User: The target is the PH domain of sterol 3-beta-glucosyltransferase from Cryptococcus neoformans var. neoformans serotype D.

Target sequence: LLVKSGPLHKKASRSKLNTKFWVVLKNDVLSWYESTSDPYFPKGNISLQYCHSCDAVSGTRFKVRTSERNYTFTADTESSRDEWVKAIQKVMF

Starting antibody Fv: VH: QVQLVQSGAEVKKPGASVKVSCKAFGYTFTFYPLHWVRQAPGQGLEWVGWIDPDDGETNYAQKFQGRVTMTRDTSISTAYMELSRLRSDDTAVYYCARNGPGPYALAIWGQGTMVTVSS VL: DIQMTQSPSSVSASVGDRVTIACRASESNSSLANWYQQRPGKAPQLLIYATKNRESGVPSRFSGSGSGTDFTLTINSLQPEDFATYYCQQYYLSSVTFGGGTKLEIK

This is the structural model for those sequences.
Amino acid sequence: LLVKSGPLHKKASRSKLNTKFWVVLKNDVLSWYESTSDPYFPKGNISLQYCHSCDAVSGTRFKVRTSERNYTFTADTESSRDEWVKAIQKVMF
Amino acid sequence: QVQLVQSGAEVKKPGASVKVSCKAFGYTFTFYPLHWVRQAPGQGLEWVGWIDPDDGETNYAQKFQGRVTMTRDTSISTAYMELSRLRSDDTAVYYCARNGPGPYALAIWGQGTMVTVSS
Amino acid sequence: DIQMTQSPSSVSASVGDRVTIACRASESNSSLANWYQQRPGKAPQLLIYATKNRESGVPSRFSGSGSGTDFTLTINSLQPEDFATYYCQQYYLSSVTFGGGTKLEIK
Repeated sequence: LLVKSGPLHKKASRSKLNTKFWVVLKNDVLSWYESTSDPYFPKGNISLQYCHSCDAVSGTRFKVRTSERNYTFTADTESSRDEWVKAIQKVMF
Repeated sequence: QVQLVQSGAEVKKPGASVKVSCKAFGYTFTFYPLHWVRQAPGQGLEWVGWIDPDDGETNYAQKFQGRVTMTRDTSISTAYMELSRLRSDDTAVYYCARNGPGPYALAIWGQGTMVTVSS
Repeated sequence: DIQMTQSPSSVSASVGDRVTIACRASESNSSLANWYQQRPGKAPQLLIYATKNRESGVPSRFSGSGSGTDFTLTINSLQPEDFATYYCQQYYLSSVTFGGGTKLEIK
């Protein structure tokens, strides 16, 4: 069940590049796609059942945290960032 | 297993600074924010702020902005809280606490560090 | 910032009683609350997370409920070890706020 979708930038773990993805929150899975033309082949995903928190951080960023890795996303505005954090928190809990 | 161990009690004069440490055991230090919470004698809990040990990002309660600095040393799994320009009403037990699984619930607490500020 | 109002500030009760503690948030931006127990001289301990979920090891006599801005902790059939101070807490975006606390004393 689709909960939210939209553009976000995501930082690669070994690079300072922020790449723009189409991000989809569906059921309890957060997925990101390199293009809206490839909705069936995500670049990556996070199952929220393995996450322990999702936090707004400085600027327009937020983090999704697991016991093995943190993921950082950047929205266009603070309002958009807050909407993503609220949506993800609602699904996680 | 999962444990937070804090530095010992401190006695300071007004105007001084204090730095409290919190060493983490039994989990991967960089994957969980660490919070600082204080409690003045006979009073309730007051959140001071948190640090993300992964990148050092901090968020401070507005009351402490400009007086508190939170840092960490990931090589020894230790977080620090420094409070400057101390006043007598900063006398409190200072706790570190880790985010637990769940909605920002503080599941793991240190034993507390008493900081006394007196002339 | 969200303000949390907790009531009552203290309550006197007997072993076996049922006690309800209330907590109200100033805004309905968060629909979840956490609850802590603090025994004298000890650090707080998490009891209830996400409004209604008991932390591991917490007895079933503790329950939480609520939504919007209004949250409650209920202790059914009080035991001697339950005489402590209780705090509610919310997290909104990146900030944490505690309620003022409720001291539960033996009658």

Where is the site?

Advisor: Numbering each chain sequentially, it covers target strand residues including His52, Asp55, Lys63 and Arg65, the Thr66–Arg69 loop, and a helix leading to Phe93. All structures and binding effects here come from computation, not experiment.

User: Heavy-chain Phe31 and Tyr32 both touch target His52 and the loop. Would I regret ordering aspartate and asparagine in their respective places?

Advisor: Probably; predicted binding gets far worse. No reliable pose emerges, and this mutant cannot separate the two changes.

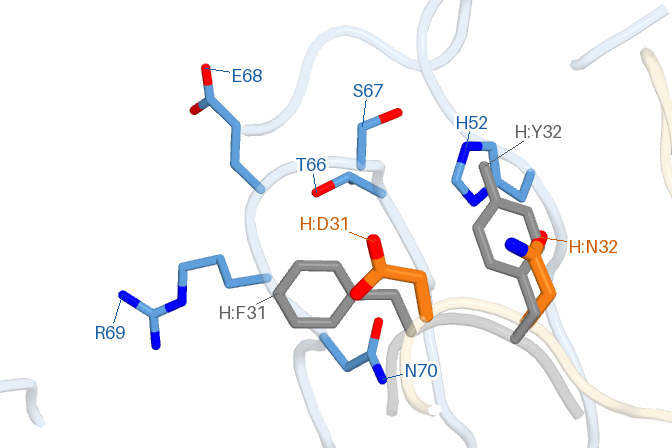
Heavy-chain Asp31 and Asn32 (orange) replace Phe31 and Tyr32 (gray), with target His52 and Thr66–Asn70 (blue). Here and below, any dashes link polar atoms that lie close in one sampled model; the description keeps to bonds found in a majority of the models.

User: How would heavy-chain arginine in place of loop-contacting Phe31, plus glycine in place of Pro101, which grazes target His52, change engagement?

Advisor: Modelled engagement is about unchanged. Arg31 keeps the loop packing and hydrogen-bonds to the target Ser67 and Glu68 backbones, while Gly101 has no lasting contact. An aromatic ring seems unnecessary at 31.

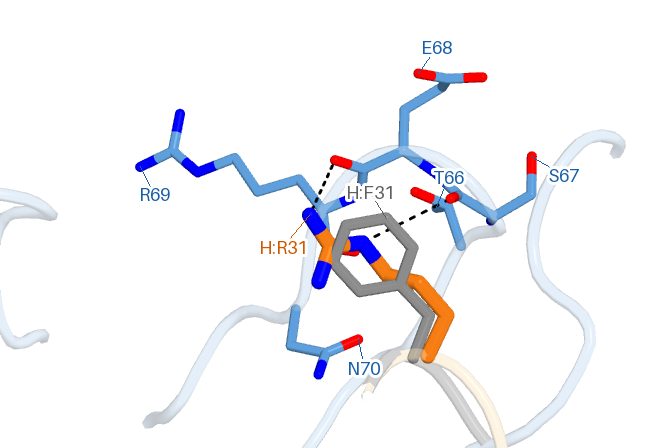
Heavy-chain arginine in place of Phe31, with target Thr66–Asn70.

User: Heavy-chain Asp54 hydrogen-bonds to target Asn70. Would glutamine in its place be a gain or a loss?

Advisor: Neither, by prediction. Glutamine bonds to target Asn70 and Lys63, suggesting that this position needs no charge.

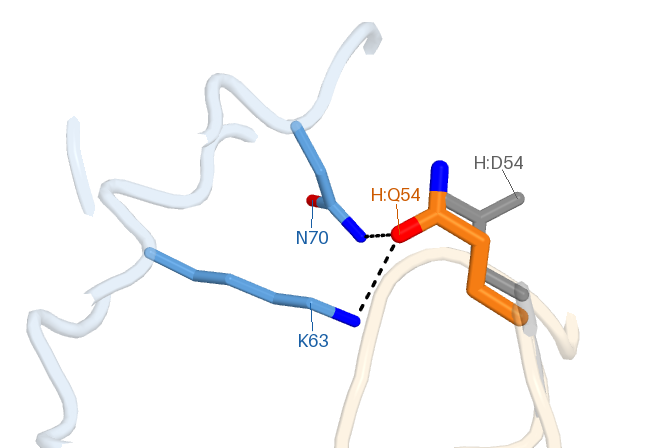
Heavy-chain glutamine in place of Asp54, with target Lys63 and Asn70.

User: With only aspartate in place of heavy-chain Phe31, against the target loop, is the mutant worse than the running best?

Advisor: Yes, it is predicted to bind far worse, with no dependable pose. Repulsion from target Glu68 is one possible reason.

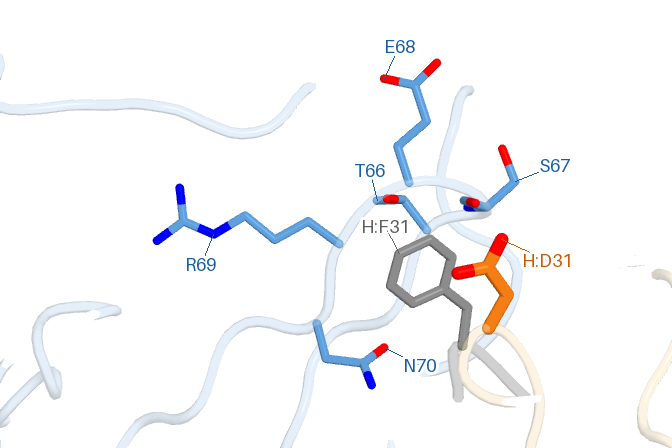
Heavy-chain aspartate in place of Phe31, overlaid on the earlier pose, with target Thr66–Asn70.

User: Heavy-chain Asp52 forms salt bridges with target Lys63 and Arg65, and heavy-chain Asp54 bonds to target Asn70. My colleague thinks serine and leucine in their respective places weaken binding. Is that true?

Advisor: Yes, computed binding is far weaker, and the pose is uncertain. Losing the salt bridges is a plausible cause, though leucine may contribute.

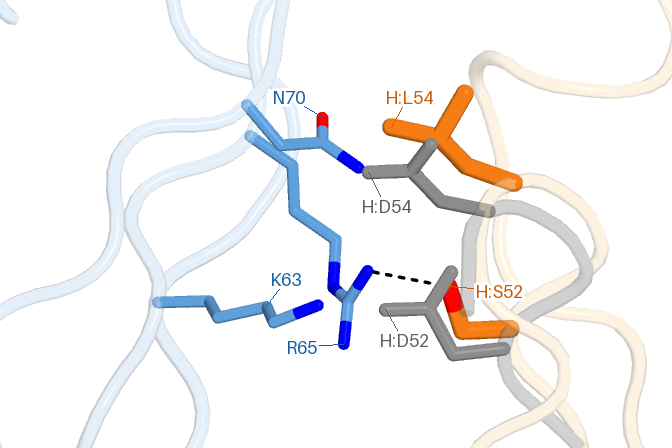
Heavy-chain serine and leucine in place of Asp52 and Asp54, with target Lys63, Arg65 and Asn70.

User: Would I regret heavy-chain tryptophan in place of salt-bridging Asp52, with isoleucine in place of Pro103, which rests against target Phe93?

Advisor: Probably; predicted binding drops sharply, leaving no trustworthy pose. Lost charge, added bulk or an altered binder loop could each be responsible.

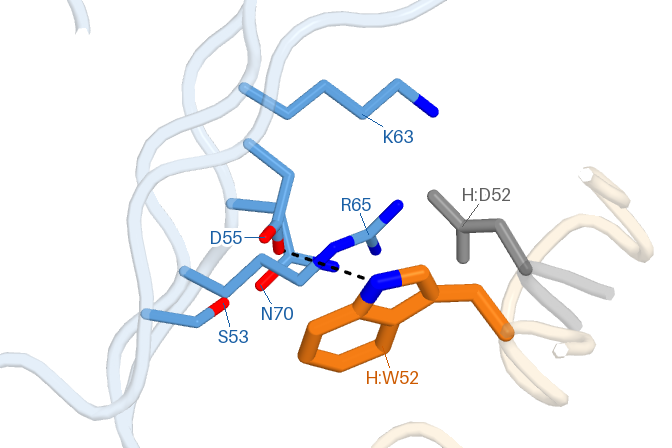
Heavy-chain tryptophan in place of Asp52, with target Ser53, Asp55, Lys63, Arg65 and Asn70.

User: How would tryptophan in place of heavy-chain Phe31, lying along the target loop, affect engagement?

Advisor: It greatly weakens modelled engagement. No clear pose results; perhaps the rigid double ring is too bulky here.

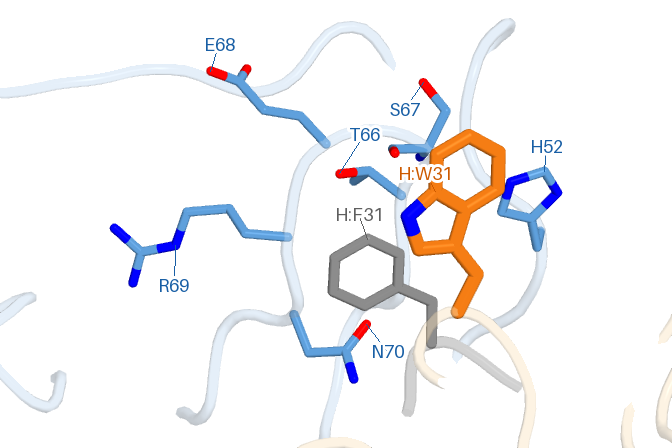
Heavy-chain tryptophan in place of Phe31, with target His52 and Thr66–Asn70.

User: Heavy-chain Trp50 leans on target Val57. Is phenylalanine in its place a gain or a loss?

Advisor: Neither is expected. The smaller ring only brushes target Asp55, so the Val57 contact appears dispensable.

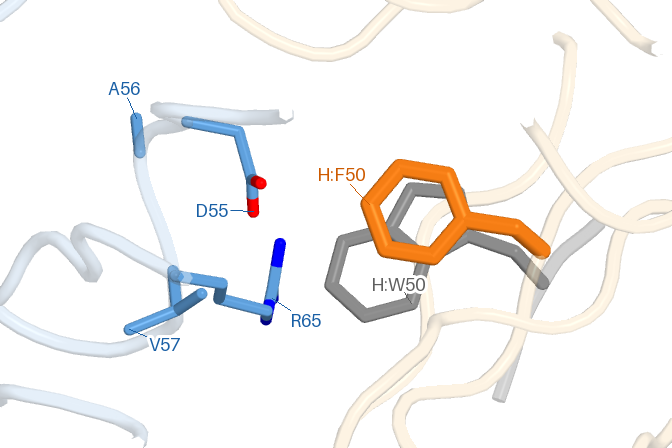
Heavy-chain phenylalanine in place of Trp50, with target Asp55–Val57 and Arg65.

User: Light-chain Ser94 hardly reaches target Ala56. Does methionine in its place make a worse binder?

Advisor: No, predicted binding is about the same. Methionine settles against Ala56, apparently too small an addition to matter.

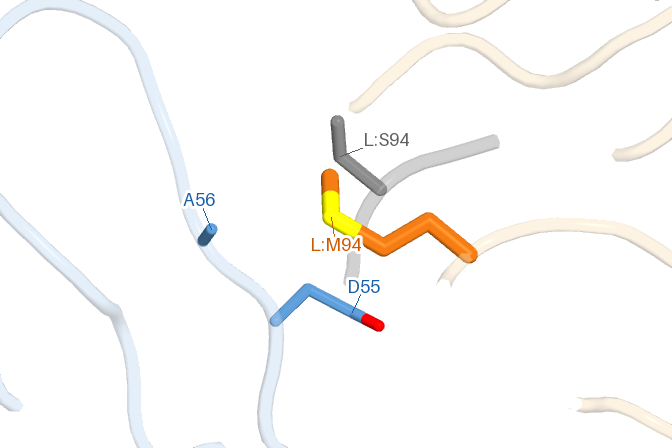
Light-chain methionine in place of Ser94, with target Asp55 and Ala56.

User: My colleague expects poorer binding with arginine in place of heavy-chain Pro101, which skims target His52. Your opinion?

Advisor: It is predicted to bind more strongly, and replaces the starting design as the running best. Arginine only brushes target Gln49, Cys51 and His52, but heavy-chain Asn99 now hydrogen-bonds to that histidine, and heavy-chain Pro103 meets target Met92. The benefit may be indirect, through a repositioned binder loop.

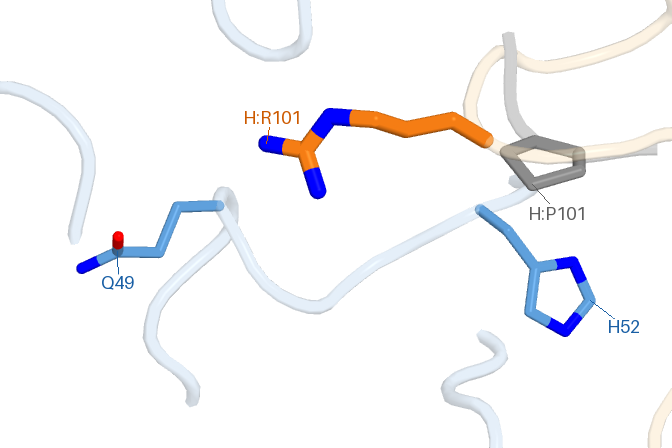
Heavy-chain arginine in place of Pro101, with target Gln49 and His52.

User: Would I regret heavy-chain serine in place of that lightly touching Arg101, plus asparagine in place of heavy-chain Asp55, which salt-bridges target Lys63?

Advisor: Probably; computed binding is far worse, without a settled pose. Asparagine cannot keep the salt bridge, but either change could be to blame.

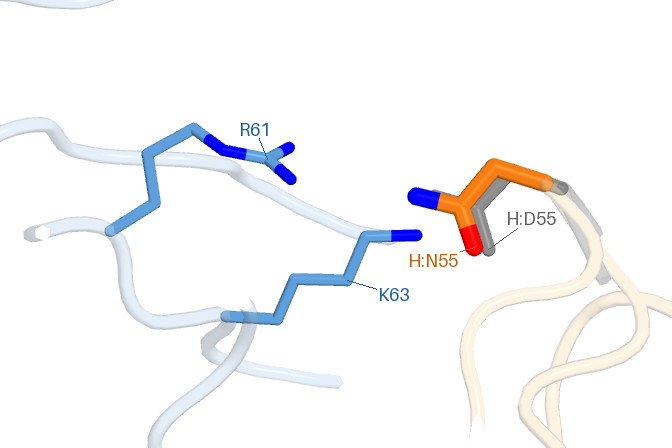
Heavy-chain asparagine in place of Asp55, with target Arg61 and Lys63.

User: Heavy-chain Asn99 bonds to the backbone and side chain of target His52. How would lysine in its place alter engagement?

Advisor: Predicted engagement stays comparable. Lysine keeps the backbone bond and lies against target His52 and Ser53, but some packing elsewhere disappears, perhaps making an even trade.

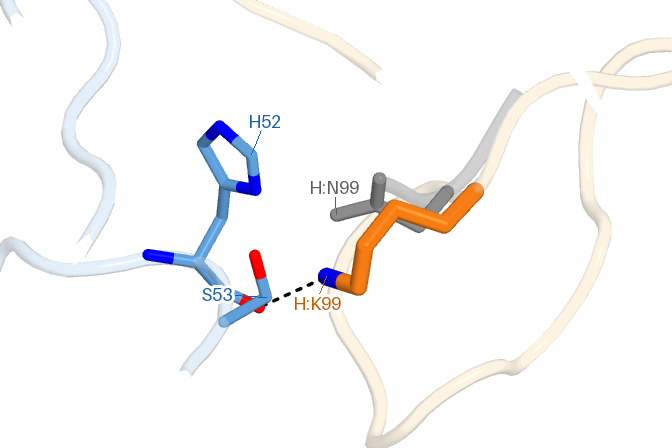
Heavy-chain lysine in place of Asn99, with target His52 and Ser53.

User: Would asparagine in place of heavy-chain Phe31, which covers target Ser67–Arg69, be a gain or a loss?

Advisor: A predicted gain, carried forward in the running best. Asparagine hydrogen-bonds to the target Ser67 and Glu68 backbones. The Arg31 mutant makes those bonds without improving, so being compact and neutral may matter too.

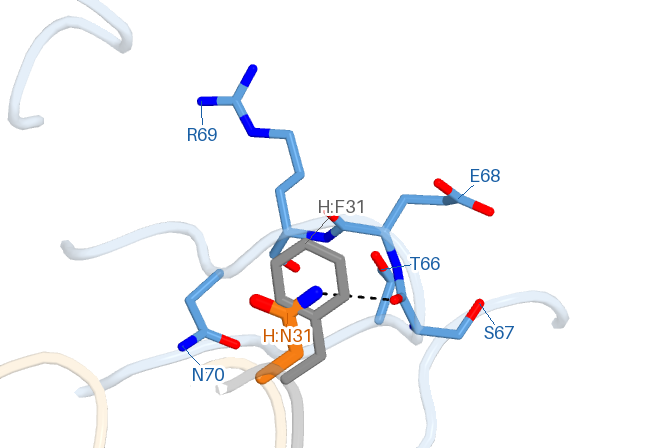
Heavy-chain asparagine in place of Phe31, with target Thr66–Asn70.

User: Heavy-chain Pro33 sits against target Arg65. Is the binder worse with isoleucine in its place?

Advisor: Yes, modelled binding is worse. Isoleucine keeps that contact, but the light chain loses its hold on target Val85 and Lys86. Proline's rigidity may help orient the binder.

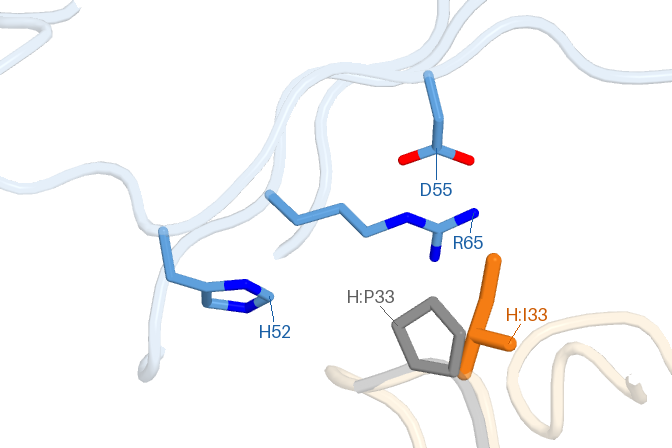
Heavy-chain isoleucine in place of Pro33, with target His52, Asp55 and Arg65.

User: Take asparagine in place of heavy-chain Asp55, partner of target Lys63, and aspartate in place of light-chain Leu32, which touches target Phe93. Is binding poorer, as my colleague thinks?

Advisor: Yes, far poorer in the prediction. The asparagine scarcely reaches Lys63, and the aspartate holds no stable contact. Both the lost salt bridge and the lost hydrophobic packing could matter.

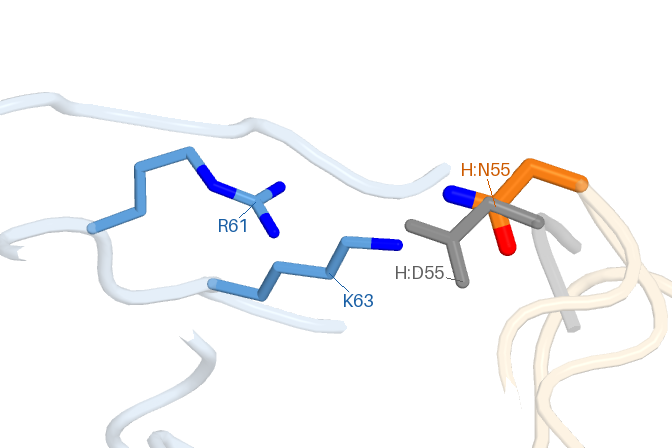
Heavy-chain asparagine in place of Asp55, with target Arg61 and Lys63.

User: Would I regret asparagine in place of heavy-chain Pro103, which contacts target Phe93?

Advisor: Probably; expected binding falls steeply, and no convincing pose remains. Proline likely supplies both loop shape and a nonpolar surface for that ring.

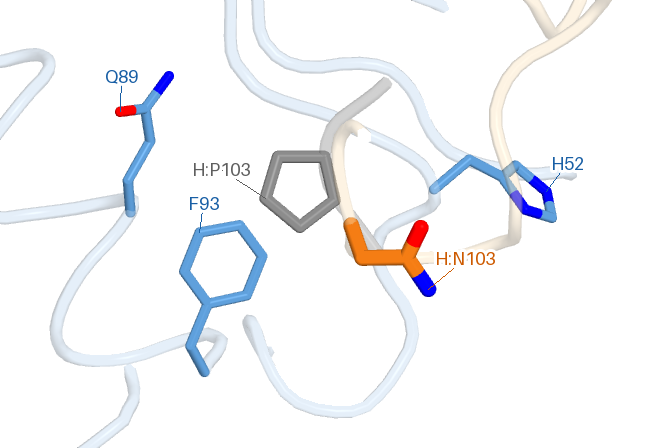
Heavy-chain asparagine in place of Pro103, with target His52, Gln89 and Phe93.

User: How would glutamate in place of heavy-chain Asp52, which bridges target Lys63 and Arg65, change engagement?

Advisor: It weakens computed engagement. Both salt bridges survive, but contacts elsewhere rearrange, and hydrogen bonds to target His52 and Lys86 are lost. The longer side chain may nudge the binder aside.

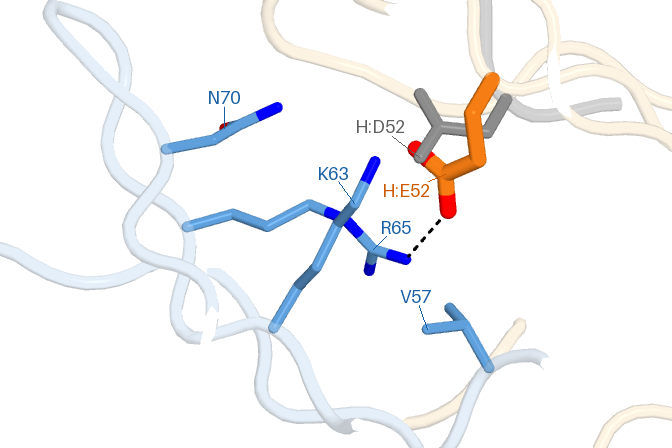
Heavy-chain glutamate in place of Asp52, with target Val57, Lys63, Arg65 and Asn70.

User: Heavy-chain Tyr104 rests on target Asp55, while light-chain Val96 has no consistent target contact. Are arginine and leucine in their respective places a gain or a loss?

Advisor: A predicted gain, and both join the running best. Arginine forms a salt bridge with target Asp55 and bonds to the target Ala56 backbone, despite the like charge of target Arg65 nearby. Leucine makes no persistent contact. The new charge pair may explain the gain, but neither change is tested alone.

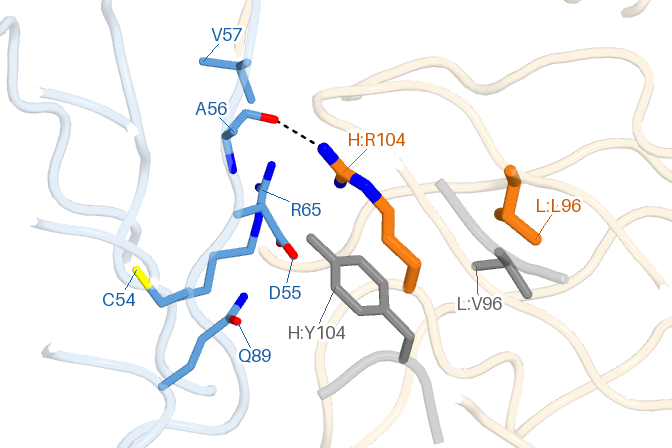
Arginine in place of heavy-chain Tyr104 and leucine in place of light-chain Val96, with target Cys54–Val57, Arg65 and Gln89.

User: Which design is best overall?

Advisor: The one with heavy-chain Asn31, Arg101 and Arg104 and light-chain Leu96. It is predicted to bind far better than the start, with a confidently modelled interface.

Its sequence: VH: QVQLVQSGAEVKKPGASVKVSCKAFGYTFTNYPLHWVRQAPGQGLEWVGWIDPDDGETNYAQKFQGRVTMTRDTSISTAYMELSRLRSDDTAVYYCARNGRGPRALAIWGQGTMVTVSS VL: DIQMTQSPSSVSASVGDRVTIACRASESNSSLANWYQQRPGKAPQLLIYATKNRESGVPSRFSGSGSGTDFTLTINSLQPEDFATYYCQQYYLSSLTFGGGTKLEIK

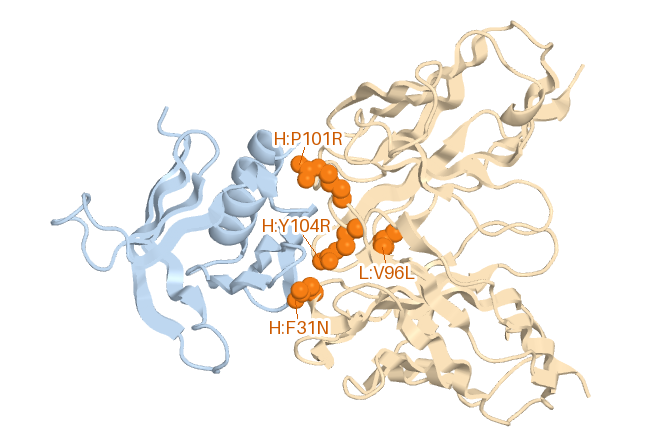
The final complex, target pale blue and binder pale orange, with changed side chains as orange spheres.

User: What does this target want from a binder?

Advisor: The predictions favor heavy-chain acids facing its basic strand residues: a short Asp52 for target Lys63 and Arg65, probably Asp55 for Lys63, and Glu57, never varied, for Arg61. They also favor small, neutral heavy-chain Asn31 against the target loop, Arg101 beside target His52, and Arg104 opposite target Asp55, at least alongside light-chain Leu96.

Heavy-chain Pro33 and Pro103 look worth keeping. Target Phe93 seems to suit nonpolar neighbors, including that Pro103 and light-chain Tyr49 and Ala50. Heavy-chain positions 50, 54 and 99 and light-chain 94 tolerate the changes tried.

On the heavy chain, the predictions argue against aspartate or tryptophan at 31, lengthening the acid at 52, and combinations that remove the charge at 52 or 55.